Substitutions in a minibinder against a WXG100 family protein

The target is a WXG100 family type VII secretion target from Bacillota.

Target sequence: MNGHVMMNSSMLKKEIMEMRQQMMKVKDSLKWMEERSAMLQEHWEGEAGTTWVNTFMEWLRMDTEHVTAMQEILDRAEQMGILLAAVEQNNIMRAQEV

Starting binder sequence: MELLEELIELLKELEKRFNRTLSRLPEPDDEAEEIAKELMEEFVYNIVLRFKIISKSENLSDDYKKKQFEAFKKKLKIQISIA

Backbone model:
Amino acid sequence: MNGHVMMNSSMLKKEIMEMRQQMMKVKDSLKWMEERSAMLQEHWEGEAGTTWVNTFMEWLRMDTEHVTAMQEILDRAEQMGILLAAVEQNNIMRAQEV
Amino acid sequence: MELLEELIELLKELEKRFNRTLSRLPEPDDEAEEIAKELMEEFVYNIVLRFKIISKSENLSDDYKKKQFEAFKKKLKIQISIA
């Protein structure tokens, strides 16, 4: 089974909205970590502190790239929803032709 | 859910190594130590939340979900080996 799920435009729109809401929490978390990392750098000077913060900031950079990729997926899914809605409307029109 | 469980175990290993490294460094002041621990906890939370979003999606294919988990696990294993 290839994981096929039957989606109509309304179901897809609802899923996208829910995912965007959860993604807001993810983005808030990233911003918080960036701010706290900067604060940590102020309090933990020296080579050890700088190394630790630089390592953590590299991890945050990887996280940010993944969040961006997830946002791009949501944008594409939204465009698919527009196309699906158009197909659904055309099917309704054809079903009414008799 | 097996993929998410595997990811969580890798995150626990990274956190363990991270905390061990923190305890070996010249002692940061109490505030710096607290901030570092909070950052690690939030980092784990952020990753788990993202992969729960991916796992729960009905729009994403199983193949896409698997690729996302495997790619990120590979990055985590590299970070664990460096730490």
């Amino acid at each position: 089974m290839n994981g096929h799920v039957m989606m109509n435009s309304s179901m897809l729109k609802k899923e996208i909205m829910e995912m965007r809401q959860q993604m807001m929490k993810v983005k808030d978390s990233l911003k918080w970590m960036e701010e706290r990392s900067a604060m940590l750098q102020e309090h933990w000077e020296g080579e050890a502190g700088t190394t630790w913060v630089n390592t953590f900031m590299e991890w945050l950079r990887m996280d940010t790239e993944h969040v961006t990729a997830m946002q791009e997926i949501l944008d594409r899914a939204e465009q698919m929803g527009i196309l699906l809605a158009a197909v659904e409307q055309n099917n309704i029109m054809r079903a009414q032709e008799v | 859910m097996e993929l998410l469980e595997e990811l969580i175990e890798l995150l626990k290993e990274l956190e363990k190594r991270f905390n061990r490294t923190l305890s070996r460094l010249p002692e940061p002041d109490d505030e710096a130590e607290e901030i570092a621990k909070e950052l690690m906890e939030e980092f784990v939370y952020n990753i788990v939340l993202r992969f729960k979003i991916i796992s729960k999606s009905e729009n994403l294919s199983d193949d896409y979900k698997k690729k996302q988990f495997e790619a990120f696990k590979k990055k985590l294993k590299i970070q664990i080996s460096i730490a």

All structures and binding changes here are computed predictions, not laboratory measurements.

Trial 1 makes Glu31Asp, Leu39Gln and Ile54Phe in the binder. Glu31 touches target His43, Leu39 lies against target Met33, Arg36, Ser37 and Phe56, and Ile54 meets target Met70. The predicted effect on affinity is severely detrimental. The variant cannot be placed reliably, so blaming polar glutamine in a greasy site is only a guess. The starting design remains the parent, which is replaced only when a variant improves on it.

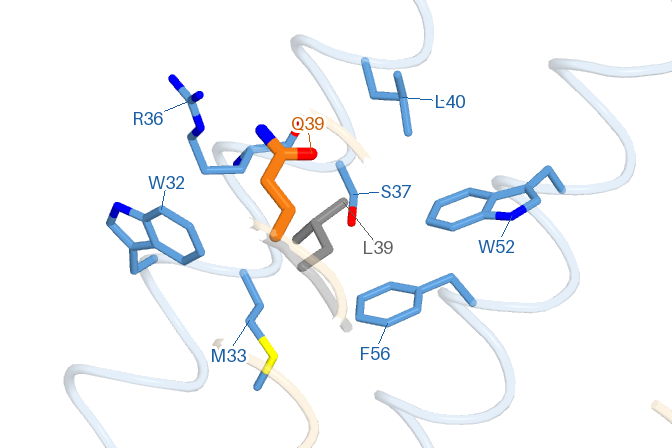
Leu39Gln, overlaid on the parent's pose near target Met33 and Phe56, with the old side chain gray, the new orange and target residues blue. Here and below, any dashes link polar atoms that lie close in one sampled model; the text follows the consensus of the predictions, so the two can differ.

Trial 2 makes Pro26Val, Arg50Tyr and Ser57Tyr. Pro26 touches target Ala48, Arg50 forms a salt bridge with target Asp63, and Ser57 hydrogen-bonds to target Glu15. Affinity is estimated to be lower than the parent's. Valine loses contact, and although both tyrosines find hydrophobic partners, these may not repay the lost polar pairings.

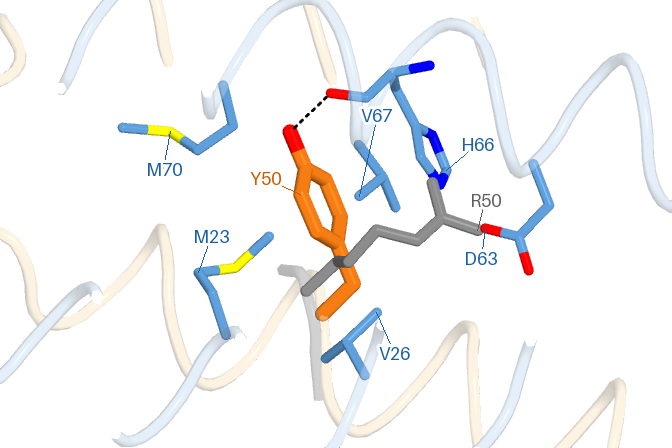
Arg50Tyr near target Asp63, His66 and Met70.

Trial 3 makes Phe18Glu, Pro26Ala and Asp62Glu. Phe18, in helix 1, touches target Trp52 and Trp59, Pro26 meets target Ala48, and Asp62 has no steady partner. The target is expected to be bound about as well as by the parent. Glu18 hydrogen-bonds to Trp52 and still touches Trp59, while Ala26 loses contact, suggesting that neither original ring is essential.

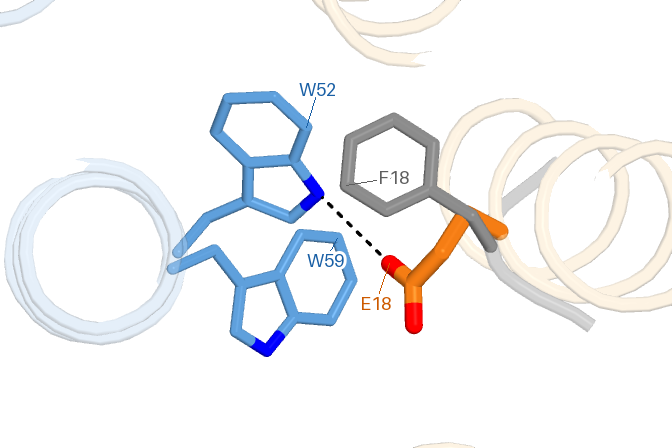
Phe18Glu beside target Trp52 and Trp59.

Trial 4 makes Ile35Leu, Arg50Asn and Asn59Phe. Ile35 touches target Arg36, Met39 and Leu40, Arg50 pairs with target Asp63, and loop residue Asn59 meets target Leu12 and Glu15. The modelled grip neither tightens nor loosens. The Asp63 salt bridge disappears, while Phe59 reaches target Ile16, Met19, Leu74 and Ala77, so a hydrophobic gain may offset an electrostatic loss.

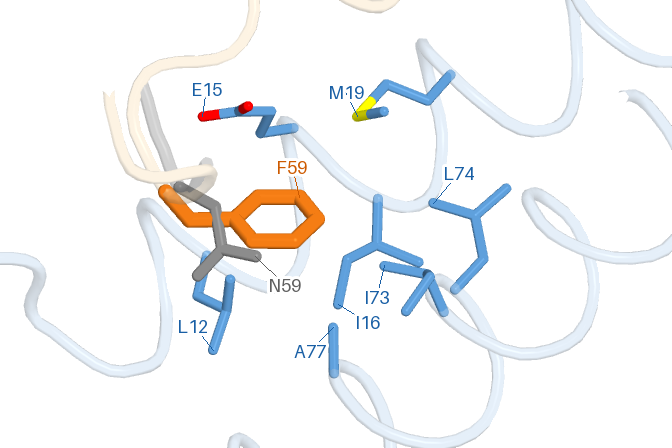
Asn59Phe among target Leu12, Met19 and Ala77.

Trial 5 makes Leu25Met, Glu42Val and Phe43Leu. Leu25 touches target Trp44, Ala48 and Trp52. In helix 2, Glu42 hydrogen-bonds to target Ser29, and Phe43 meets target Phe56, Trp59 and Asp63. Predicted target engagement is greatly reduced. Met25 misses Trp52, Val42 cannot bond to Ser29 through its side chain, and Leu43 offers no aromatic ring. Any of these could contribute.

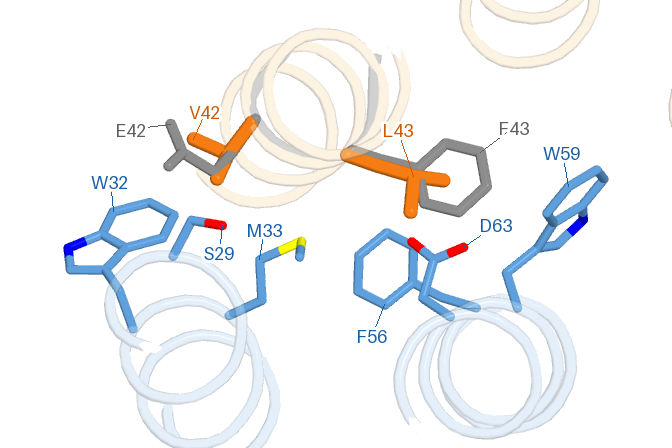
Phe43Leu and Glu42Val near target Ser29, Phe56 and Trp59.

Trial 6 makes Ala32Leu, Glu38Tyr and Glu42Lys. Ala32 touches target His43 and Trp44, Glu38 forms a salt bridge with target Arg36, and Glu42 bonds to target Ser29. The variant is predicted to perform far worse than the parent. Leu32 adds target Leu40, but both polar links vanish. Removing acids and adding lysine near Arg36 is probably unfavorable.

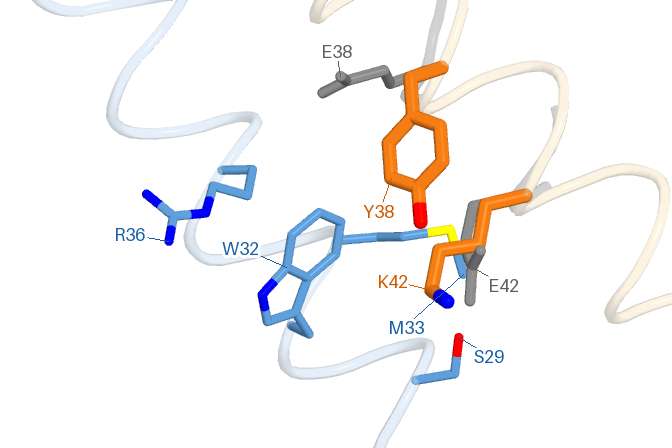
Glu42Lys and Glu38Tyr near target Ser29, Trp32 and Arg36.

Trial 7 makes Leu14Asn, Leu22Ala and Phe51Leu, at positions touching target Trp59, Trp44 and His66, respectively. The computed effect on affinity is detrimental. Asn14 and Leu51 have no steady partners, and Ala22 only grazes target Trp44 and Trp52. Smaller or more polar side chains probably cover these rings poorly.

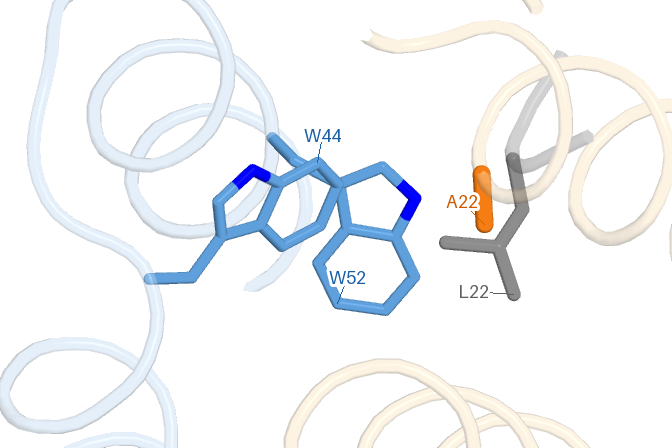
Leu22Ala beside target Trp44 and Trp52.

Trial 8 makes Glu42Asp, Leu49Phe and Leu60Gln. Glu42 bonds to target Ser29, Leu49 touches target Lys25 and Val26, and Leu60 grazes target Ile73. Estimated affinity is far below the parent's. Phe49 trades Lys25 for target Gln22, and Gln60 rests against Ile73. Asp42 keeps the charge but misses Ser29, suggesting that reach matters.

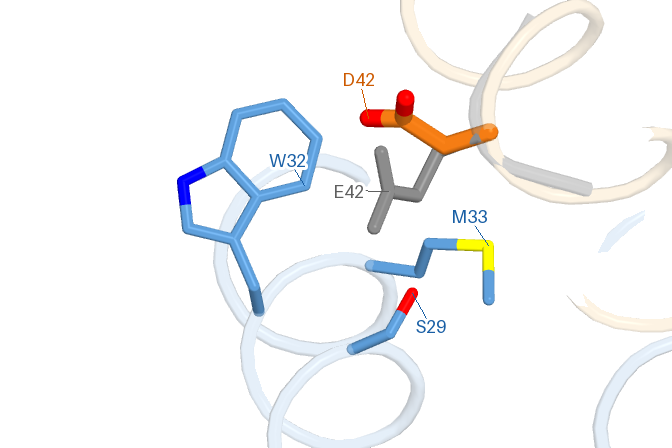
Glu42Asp near target Ser29, Trp32 and Met33.

Trial 9 makes Phe18Ile, Ile35Met and Ala36Ile. Phe18 and Ala36 both touch target Trp52, and Ile35 spans target Arg36, Met39 and Leu40. The target is expected to be bound worse than by the parent. Ile18 loses Trp52 and Met35 loses Met39. Ile36 reaches target Trp44 while binder Leu25 leaves it, which may reflect crowding.

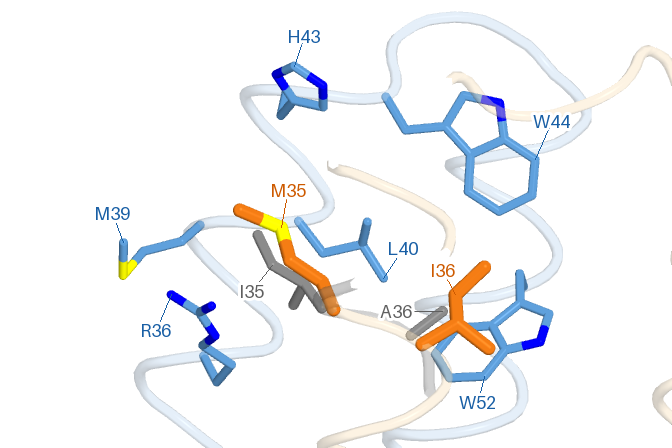
Ile35Met and Ala36Ile near target Leu40, Trp44 and Trp52.

Trial 10 makes Leu25Phe, Glu38Tyr and Arg50Asp. Leu25 touches target Trp44, Ala48 and Trp52, while Glu38 and Arg50 pair with target Arg36 and Asp63. The predicted grip loosens. Phe25 keeps the same partners, but both salt bridges go, and Asp50 sits near Asp63, where like charges probably repel.

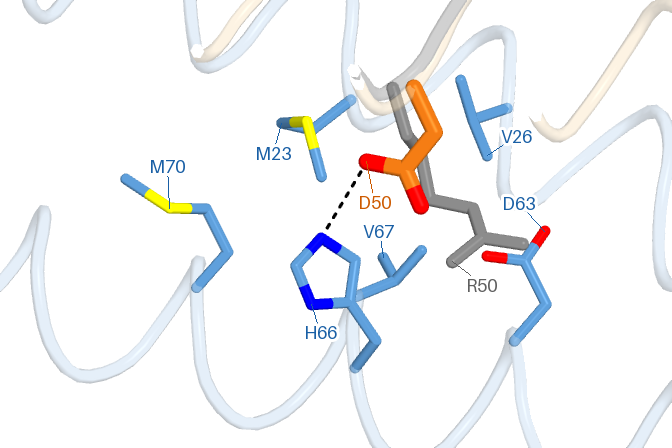
Arg50Asp near target Val26, Asp63 and His66.

Trial 11 makes Glu38Arg, Leu39Phe and Gln79Phe. Glu38 and Leu39 both contact target Arg36, and Gln79, in helix 3, hydrogen-bonds to target Trp59. Modelled target engagement falls sharply. Arg38 loses the salt bridge, both phenylalanines gain aromatic neighbors, and binder Leu14 and Leu22 leave their target tryptophans. Charge reversal and added bulk may both disturb the fit.

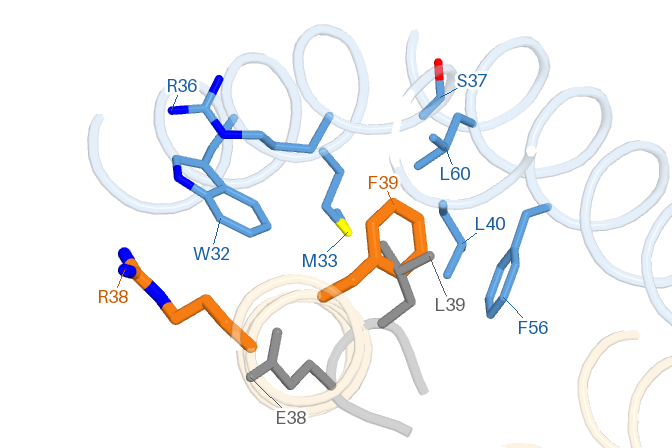
Leu39Phe and Glu38Arg near target Trp32, Arg36 and Phe56.

Trial 12 makes Pro28Val, Gln68Ile and Ile80Leu. Pro28 touches target Trp44, Gln68 hydrogen-bonds to target His66, and Ile80 has no steady partner. The variant is predicted to perform worse than the parent. Val28 retains Trp44, but Ile68 loses His66. The missing bond or a more flexible loop could be responsible.

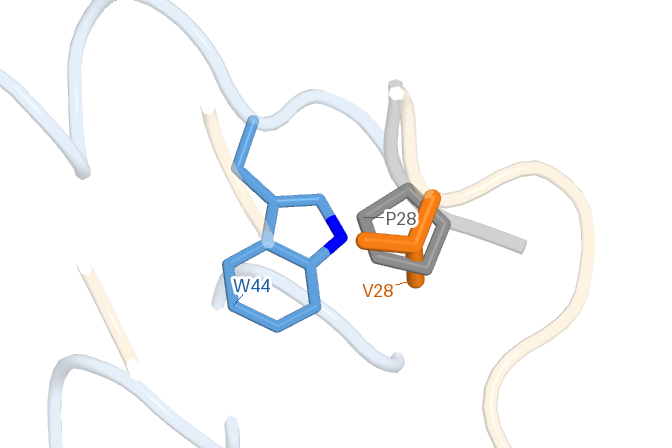
Pro28Val beside target Trp44.

Trial 13 makes Glu42Lys, Asn46Gln and Leu49Gln. Glu42 and Asn46 hydrogen-bond to target Ser29, and Asn46 also bonds to the backbone of target Val26, a residue Leu49 touches. Estimated affinity is lower than the parent's. Lys42 misses Ser29 and both glutamines merely brush the target, suggesting that this network needs precise geometry.

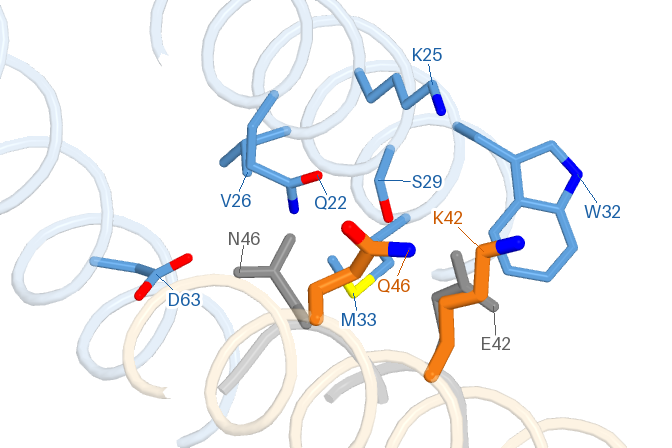
Asn46Gln and Glu42Lys near target Val26 and Ser29.

Trial 14 makes Ile53Phe, Asp62Gln and Gln68Thr. Ile53 nestles among target Met19, Gln22, Met23 and Met70, Asp62 has no steady partner, and Gln68 bonds to target His66. The target is expected to be bound far worse than by the parent. Phe53 leaves Met23 and Met70 for target Glu18, perhaps because its ring does not fit, and Thr68 only skims His66.

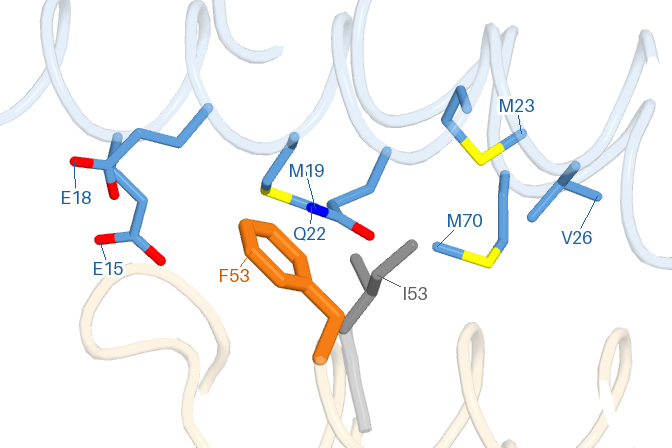
Ile53Phe near target Met19, Met23 and Met70.

Trial 15 makes Phe18Ala, Ala32Asp and Asp62Glu. Phe18 touches target Trp52 and Trp59, Ala32 meets target His43 and Trp44, and Asp62 lacks steady contact. The computed grip is about unchanged. Ala18 keeps Trp59, and Asp32 trades His43 for target Leu40, so these positions appear fairly tolerant.

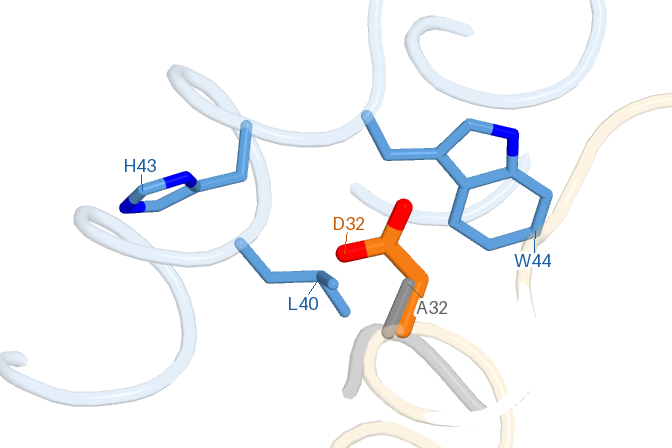
Ala32Asp near target Leu40, His43 and Trp44.

Trial 16 makes Ala32Asp, Glu58Lys and Gln79Lys. Ala32 touches target His43 and Trp44, Glu58 bonds through its backbone to the like-charged target Glu15, and Gln79 bonds to target Trp59. Predicted target engagement improves, and this variant becomes the parent. Asp32 again meets target Leu40, Lys79 rests against Trp59, and Lys58 keeps the backbone bond. Relief of repulsion at Glu15 is a plausible reason, though no variant isolates it.

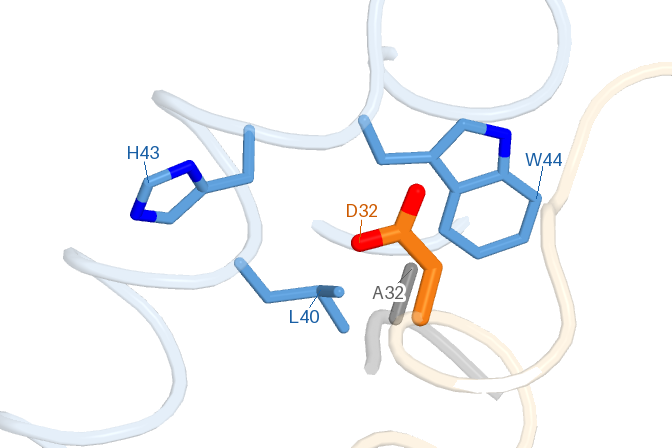
Ala32Asp beside target Leu40, His43 and Trp44.

Trial 17 makes Glu42Ser, Leu60Glu and Tyr64Gln. Glu42 bonds to target Ser29, while Leu60 grazes target Ile73 and Tyr64 leans against it. The variant is predicted to perform far worse than the new parent. Glu60 touches Ile73, but Gln64 loses it and Ser42 misses Ser29. Both losses probably matter.

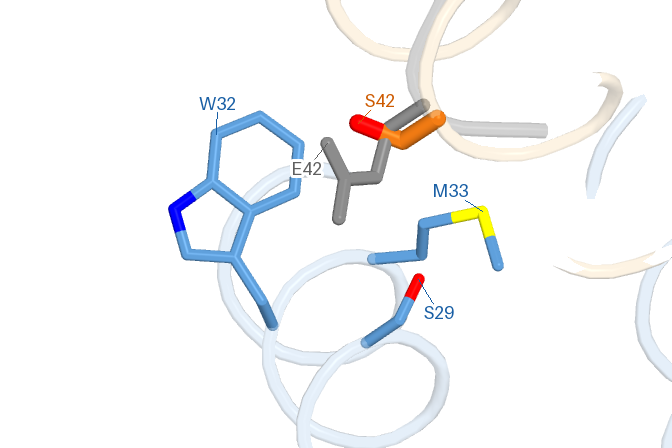
Glu42Ser near target Ser29, Trp32 and Met33.

Trial 18 makes Phe18Ala, Asn59Phe and Ala83Val. Phe18 touches target Trp52 and Trp59, Asn59 touches target Leu12 and bonds to target Glu15, and Ala83 has no steady partner. The predicted effect on affinity is beneficial, and this variant becomes the parent. Ala18 loses contact, Val83 reaches Trp59, and Phe59 gives up hydrogen bonding but adds target Met19 and Ala77. The new hydrophobic contacts probably help, although the credit cannot be divided.

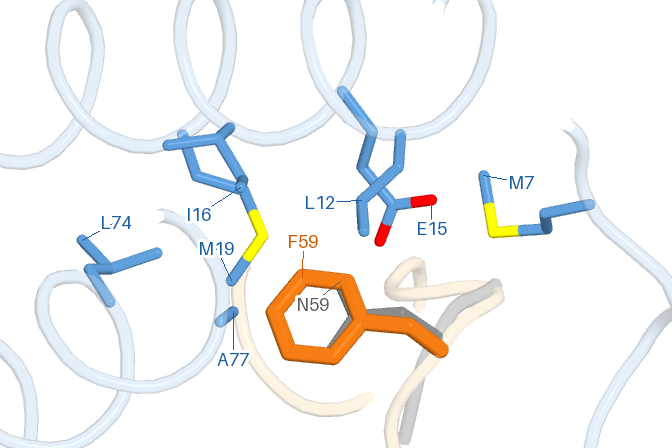
Asn59Phe among target Leu12, Glu15, Met19 and Ala77.

Trial 19 makes Leu25Ile, Phe43His and Ile53Leu. Leu25 touches target Trp44 and Ala48, Phe43 meets target Phe56, Trp59 and Asp63, and Ile53 sits among the target's methionines. Estimated affinity is lower than the parent's. Ile25 keeps its partners and His43 hydrogen-bonds to Asp63, but Leu53 loses target Met19 and Met70. Poorer fit there, or a more polar ring at 43, may be the cause.

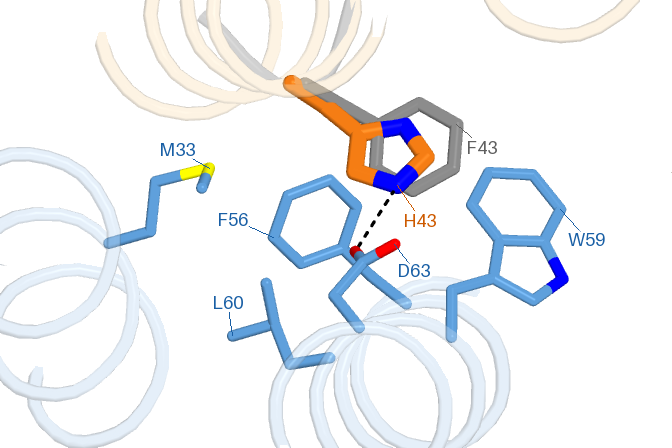
Phe43His near target Phe56, Trp59 and Asp63.

The best design overall comes from trial 18 and carries Phe18Ala, Ala32Asp, Glu58Lys, Asn59Phe, Gln79Lys and Ala83Val.

Final sequence: MELLEELIELLKELEKRANRTLSRLPEPDDEDEEIAKELMEEFVYNIVLRFKIISKSKFLSDDYKKKQFEAFKKKLKIKISIV

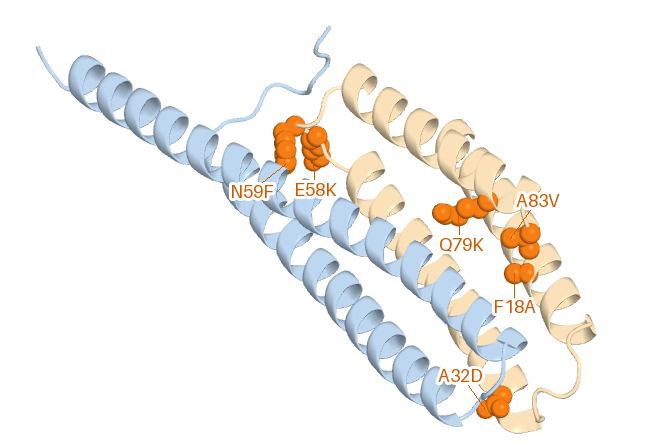
The final complex, with the target pale blue, the binder pale orange and side chains that differ from the start as orange spheres.

The predictions favor keeping the face of binder helix 2 that carries the interface, although grouped substitutions make each preference an inference. Its hydrophobic side chains are Leu39 against target Met33 and Phe56, aromatic Phe43 against target Phe56 and Trp59, and branched Ile53 among the target's methionines. Its polar ones are Glu42 and Asn46, bonding to target Ser29, and Glu38 and Arg50, countering target Arg36 and Asp63. Every variant replacing Glu38 or Glu42 is predicted to bind worse, whereas losing Arg50 can apparently be offset.

Around this helix, the predictions favor leucines at binder positions 14 and 22 to cover target tryptophans, Tyr64 against target Ile73, and Gln68 bonding to target His66. The predicted gains accompany lysine at 58, near target Glu15, and hydrophobic side chains at 59 and 83, while position 18 is forgiving. They argue against placing like charges together, adding bulk at 36, 39 or 53, and changing the reach of the side chains that bond to target Ser29.